# Side-chain changes in a minibinder against bacterial phosphoglycerate kinase

The target was bacterial phosphoglycerate kinase, possibly just one domain of it.

Target sequence: MGLDMYACTLREPPAAPVDFEVEEATELHYWRKHPNLHGWMEQLYRQKGGNDAKFNCANLQLTADDLDRLETAIRNRTLPPTDGFFFGLSDGSEVTDDLAFVAKARAALAAGLAVFYTPWW

Starting binder: NKKKKKKAAASAAANGGKLTLADKINFRRRLYKLLDASTSPSNRAMLMMLIARVRAGKGEGIEEEVLEMEEEVEEEVAAQ

Predicted complex (target, then binder):
């Protein structure tokens, strides 16, 4: 039990920025119990008009501009403090892994793929 | 919807009865949406069992059961 967090690639862009279905997906990155990253993703999800009240098992596309903003938040340590039942804690040790994700996601976008985030808790 | 049922069944059959990553993402999305909408204890219990089967990657018959649950929850909500 707990927060599982996935980023995946798609060969075709999704039909909408949020709450889309996928016909295929390749895993790009995985986090477990990194609530402050999840909170950042939820803020973005809401800004894009996401409709899932819990932001659970919902899909969120990440664009190049989104990744630039994410990298800034990671480097400046301004990911929003977030908690939830069984989400664990973000303690700052995640920075190297989070930046590795951003690099992989940018490479996927440069290769013509789309990138999305989807949590499961 | 016969096309959705046939596509999901063909995907599971081609993959040895195991759900692909995309299947897991789509089925768990559908099931959690139903779980959030349902207040019926029997419907909720069945939805939780289906979520566990999706987590385990067990695809045999799951698309038909998910479609059935979508109908059941739709009827439940309409009766409110």

All the structures and binding outcomes described here came from computation, and none was measured in an experiment.

## Along the binder's second helix

The first mutant was R28->K + S42->Q. In the starting binder, R28 on helix 2 lay against the target's C57 and W120, while S42 on helix 3 had no lasting contact with the target. Predicted binding stayed about the same. K28 reached the same two residues and Q42 remained out of contact, which suggested that lysine's long hydrocarbon stem could stand in for arginine's. The starting design remained the current lead.

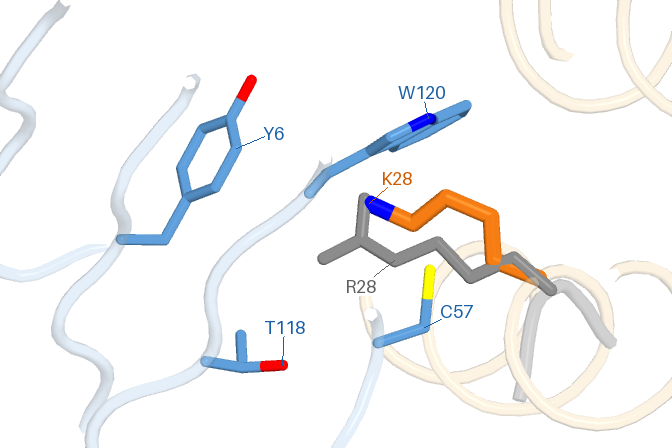
R28->K is shown with the old side chain in gray, the new one in orange, and target residues Y6, C57, T118 and W120 in blue. These views use one predicted model apiece and draw its polar contacts as dashes; only those that persist from model to model count as bonds in the text.

Next came D36->Q alone. The binder's aspartate had formed a salt bridge with target K54, but it also sat near the like charge of target D52. The change was predicted to leave binding essentially unaltered, and it was not kept. Glutamine only grazed those two loop residues, so losing an attraction and a repulsion together may have come out even.

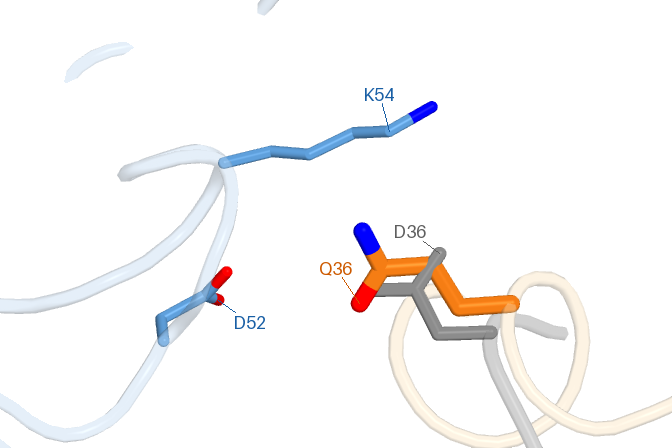
D36->Q is shown beside target residues D52 and K54.

I25->Y + N26->W + D36->Q combined that change with two others. Binder I25 had rested on target V22 and F116, and binder N26 had touched V22 and hydrogen-bonded to its backbone. This mutant was predicted to diminish binding sharply. No reliable bound arrangement emerged, so there were no new contacts to inspect. Since D36->Q had been neutral alone, suspicion fell on the two aromatic rings, which may have been too bulky for this surface.

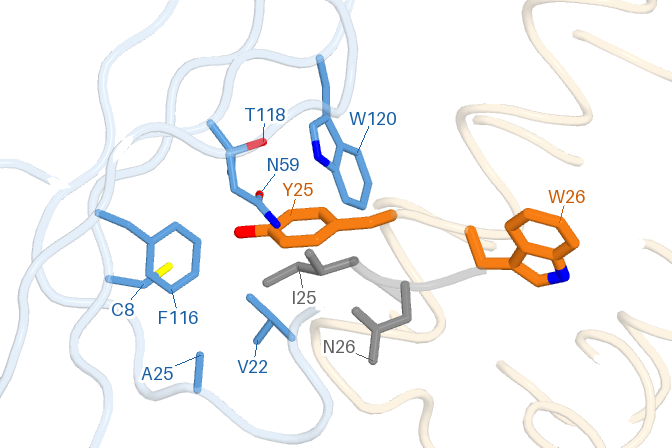
I25->Y + N26->W is shown among target residues C8, V22, A25, N59, F116, T118 and W120.

In L21->F + R29->K, the binder gave up a leucine that lay along target A25, T26 and E27, and an arginine that hydrogen-bonded to the backbone of target D19. The pair was predicted to diminish binding. The mutant could not be placed on the target with confidence. Phenylalanine needs more room than leucine, and lysine offers fewer hydrogen-bonding options than arginine, so either could have been responsible.

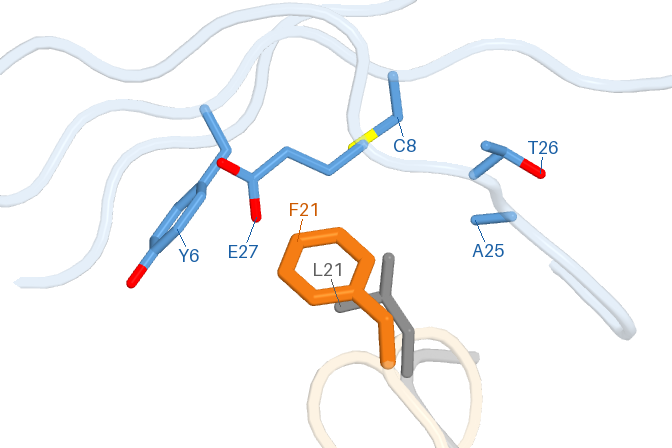
L21->F is shown with target residues Y6, C8, A25, T26 and E27.

L21->N + A22->D + Y32->I changed the same leucine, along with binder A22, which sat against target E24, and binder Y32, which leaned on target C57. A large loss of binding was predicted, again without a dependable complex. Plausibly, asparagine was too polar to replace the leucine's packing, or the aspartate was repelled by the target's acidic E23 and E24. The missing tyrosine ring could also have contributed. The starting design was still the current lead.

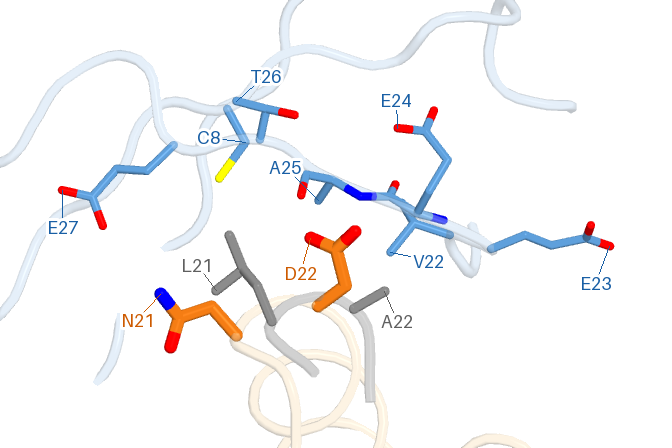
L21->N + A22->D is overlaid on the earlier design's pose, with target residues C8, V22, E23, E24, A25, T26 and E27.

## The loop before helix 2 and the surface around target W120

K18->R altered a binder loop residue that had no regular partner on the target. It was predicted to boost binding, and the mutant became the current lead. R18 made no lasting contact either, but binder R28 gained a hydrogen bond to the backbone of target P119. The loop may have influenced how helix 2 was seated, although the contacts gave no direct explanation.

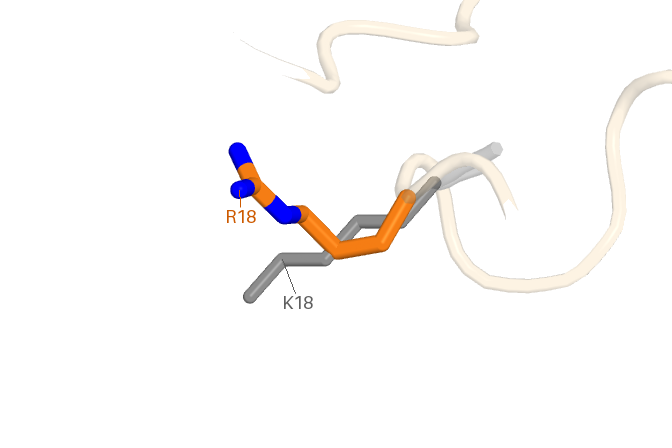
K18->R is shown in its binder loop, with no target residue near enough to be drawn.

On that background came I25->V + R28->A + R29->E. Binder I25 had covered target V22 and F116. R28 had lain on target C57 and W120 while hydrogen-bonding to T118 and the P119 backbone, and R29 had held the target's D19 backbone and touched C57. Together, the changes were predicted to diminish binding greatly, and they were dropped.

The binder settled in a different orientation, with V25 against target W120, A28 only brushing it, and E29 out of contact. The shorter side chains probably left too little surface for the original fit. Glutamate also could not donate arginine's hydrogen bond, and it would have faced an acidic loop.

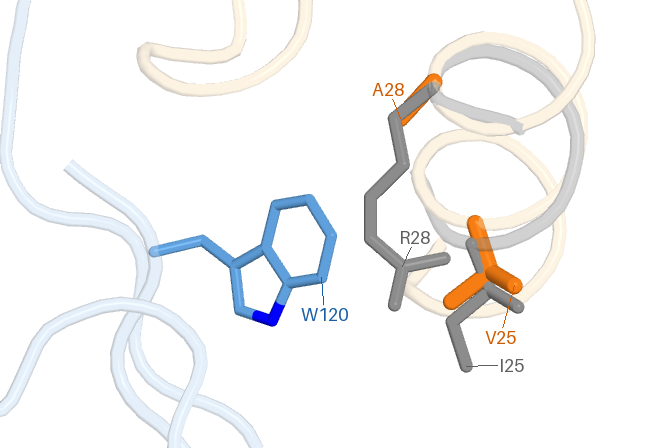
I25->V + R28->A is shown near target W120, with the old binder superimposed on the new pose.

A12->V + I51->M + E72->K touched helices 1, 3 and 4. Of the three old binder residues, only I51 reached the target, and it merely skimmed W120. The combination was predicted to boost binding and was carried forward as the current lead.

M51 now sat against W120, while V12 and K72 stayed clear of the target. Binder R29 traded its backbone hydrogen bond to target D19 for a salt bridge with that residue, and binder Y32 added contact with target K54 and N56. The binder's D36 was no longer close to target D52, and its R28 lost the bond to P119. A flexible methionine may have suited the tryptophan ring, but none of the three changes was tested alone.

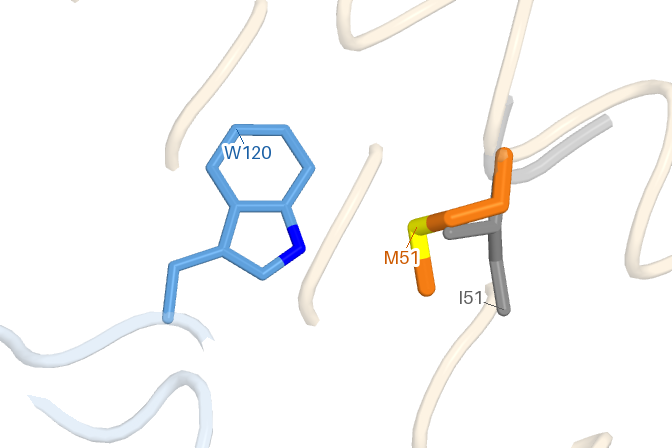
I51->M is shown next to target W120.

R28->M + Y32->Q followed. In the current lead, R28 contacted target C57 and W120 and hydrogen-bonded to T118, while Y32 spread across target K54, N56 and C57. The prediction was a boost in binding, which made this mutant the current lead.

M28 kept the contacts with C57 and W120, and Q32 touched N56 and C57 while hydrogen-bonding to N56. Binder K24 now reached target W120, and binder I25 reached T118. R29 regained its hydrogen bond to the target's D19 backbone, giving up the D19 salt bridge and a bond to the C57 backbone, and binder M51 came off W120. Lysine, arginine and methionine had now all been tolerated at position 28, suggesting that a long, flexible chain mattered more there than charge. The gain itself could not be assigned to either change.

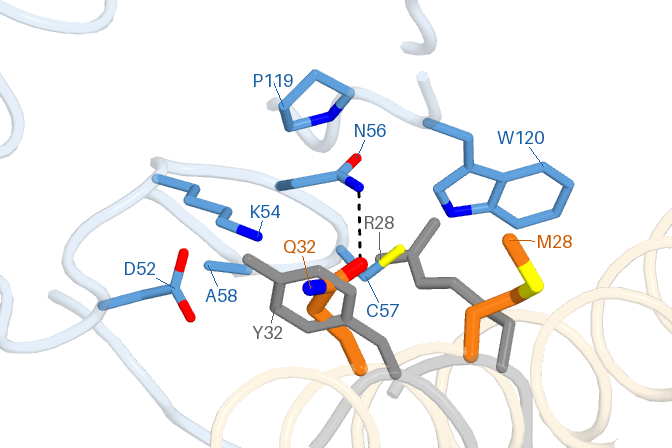
R28->M + Y32->Q is shown with target residues D52, K54, N56, C57, A58, P119 and W120.

## The target's D19 to A25 loop and neighboring strands

The next mutant was A22->H + I25->W + R29->I. Binder A22 had been next to target E24, and I25 had nestled against V22, F116 and T118. Binder R29 had paired its D19 backbone bond with a salt bridge to target E21. Predicted binding fell steeply, and no trustworthy placement was found. Tryptophan may have overfilled the space at position 25, as suspected earlier for tyrosine, and isoleucine could make neither of the arginine's polar interactions.

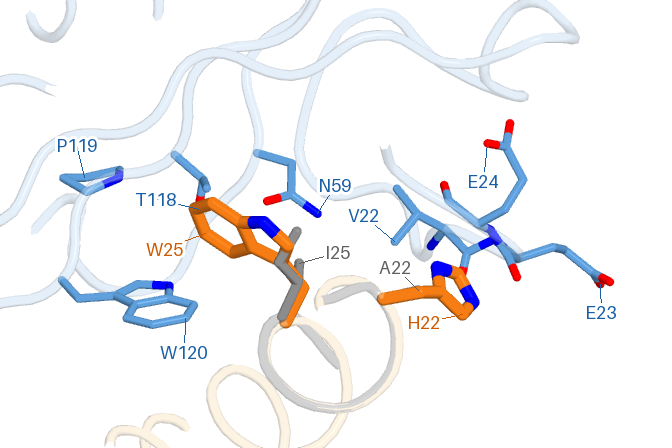
A22->H + I25->W is laid onto the earlier design's pose, with target residues V22, E23, E24, N59, T118, P119 and W120.

M28->I + R29->I + M51->Y replaced that arginine and two binder methionines: M28, on target C57 and W120, and M51, which just reached C57. These changes were predicted to diminish binding severely. I28 kept both contacts, and Y51 met target C57 and W121 and hydrogen-bonded to the W121 backbone. However, I29 only brushed target F20, E21, C57 and N59. Binder I25 also lost T118, and binder D36 lost its salt bridge to K54. The new tyrosine contacts apparently could not compensate, and the missing arginine was a plausible, though unproven, main cause.

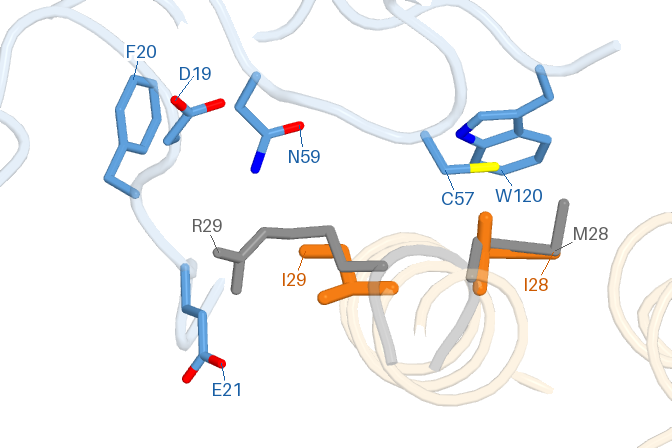
M28->I + R29->I is shown with target residues D19, F20, E21, C57, N59 and W120.

With I25->T + R55->I, the changes fell on the binder isoleucine that met target V22, F116 and T118, and on a helix 3 arginine that lay on target W120 and formed a salt bridge with D4. Binding was predicted to be greatly diminished. T25 made only glancing contact with target V22, N59, T118 and W120, and I55 scarcely reached W120. Threonine is branched like isoleucine but smaller and more polar, so it probably filled the largely nonpolar patch poorly, while the shorter side chain at 55 gave up both packing and charge.

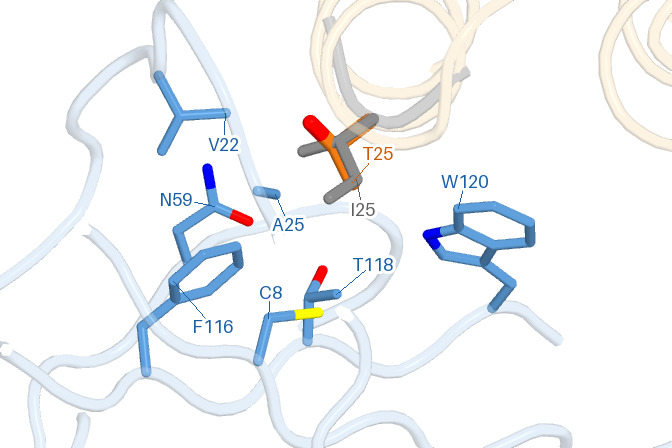
I25->T is shown amid target residues C8, V22, A25, N59, F116, T118 and W120.

L21->F + R29->P returned to the binder leucine beside target A25, T26 and E27, and to the arginine that held target D19 and E21. The mutant was predicted to diminish binding by a wide margin, leaving the current lead in place. F21 found target Y6, C8, E27 and W120, whereas P29 hardly touched C57, and binder I25 shifted from T118 to W120. Proline removed the polar contacts and may have distorted helix 2. The earlier pairing of L21->F with lysine at 29 had cost less, which fitted that reading, although the backgrounds differed.

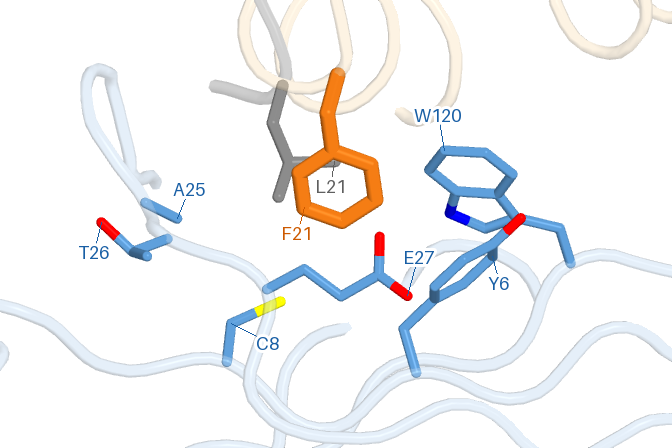
L21->F is shown with target residues Y6, C8, A25, T26, E27 and W120.

## Helices 2 and 3 on either side of target W120

M46->R + R55->Q changed two residues on the binder's third helix. M46 had no persistent target contact, and R55 engaged target D4 and W120. The predicted effect on binding was negligible, so neither change was adopted. R46 stayed off the target, and Q55 still rested on W120 without the salt bridge. The pairing with D4 therefore looked dispensable, and the loss with I25->T + R55->I more likely came from poorer packing at one or both positions.

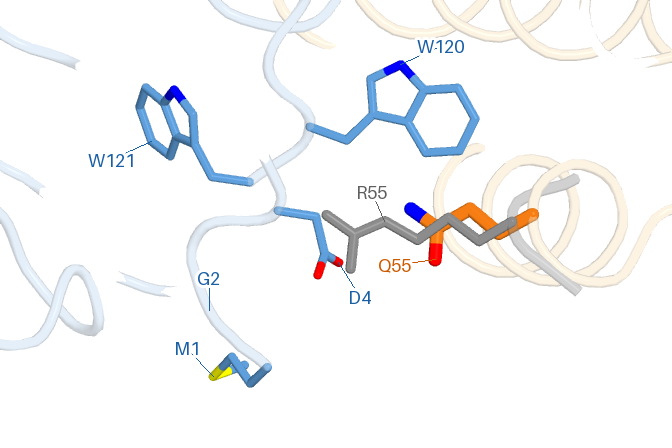
R55->Q is shown with target residues M1, G2, D4, W120 and W121.

K24->Q + Q32->Y + E64->D included a return to the original tyrosine. Binder K24 had lain on target W120, Q32 had touched N56 and C57 and hydrogen-bonded to N56, and E64 had been out of contact. Predicted binding held roughly level, and the current lead was retained. Q24 still met W120, Y32 covered N56 and C57 without the hydrogen bond, and D64 found no partner. Binder D36 lost its salt bridge to target K54. The tolerance for tyrosine hinted that R28->M had mattered more in the earlier gain, but the accompanying changes left that uncertain.

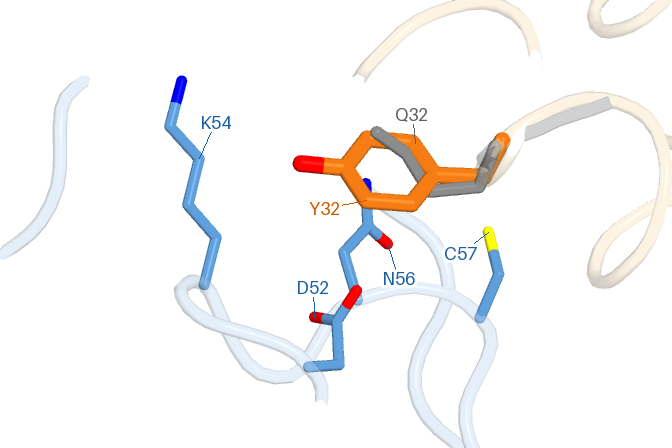
Q32->Y is shown beside target residues D52, K54, N56 and C57.

In A22->I + K24->N + I25->E, the old binder residues had contacted target E24, target W120, and the target's V22, F116 and T118 patch, respectively. The set was predicted to diminish binding drastically and was discarded. With no convincing complex to examine, the cause remained a guess. Burying glutamate against nonpolar residues beside an acidic loop would probably have been costly, and isoleucine may have crowded position 22.

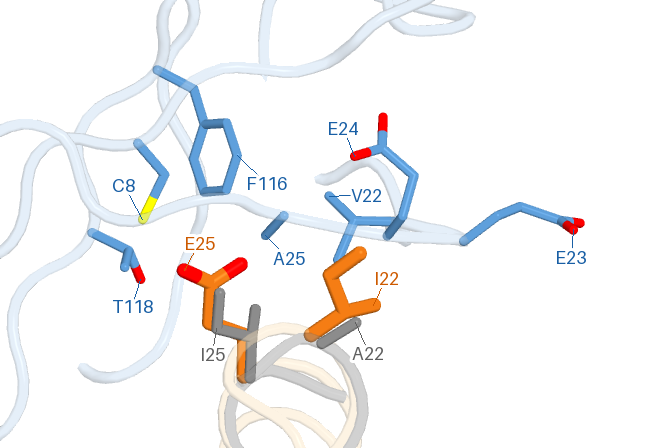
A22->I + I25->E is superimposed on the earlier design's pose, with target residues C8, V22, E23, E24, A25, F116 and T118.

## The interface as a whole

The best design carried A12->V + K18->R + R28->M + Y32->Q + I51->M + E72->K. Together these were predicted to boost binding greatly over the start, and the interface was modelled with confidence.

Final binder: NKKKKKKAAASVAANGGRLTLADKINFMRRLQKLLDASTSPSNRAMLMMLMARVRAGKGEGIEEEVLEMEEKVEEEVAAQ

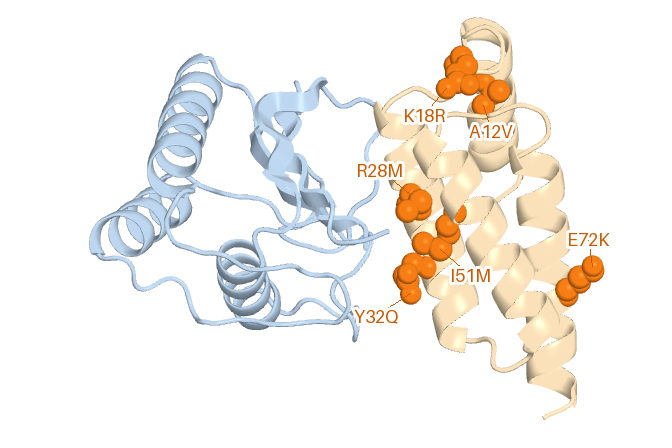
The whole final complex is shown with the target in pale blue, the binder in pale orange, and the side chains that differ from the start as orange spheres.

The predictions favored a binder whose second helix carried most of the interface. That meant leucine at 21 along target A25 to E27, a small alanine at 22, and isoleucine at 25 on target V22, F116 and T118. It also meant asparagine at 26 and arginine at 29 to hydrogen-bond to the backbone of the target's acidic loop, whose E21 and E23 formed salt bridges with binder K4, K7 and R29. Every mutant that altered position 21, 22, 25, 26 or 29 diminished predicted binding, although each carried several changes.

Around target C57 and W120, the predictions favored long, flexible side chains that did not have to be charged: methionine at binder position 28, lysine or glutamine at 24, and arginine or glutamine at 55. Position 32 accepted glutamine or tyrosine, and 36 accepted aspartate or glutamine. Arginine at 18 helped without touching the target. The choices to avoid, on this computed evidence, were aromatic, smaller or acidic residues at 25, larger residues at 22, a very short side chain at 28, and giving up the arginine at 29.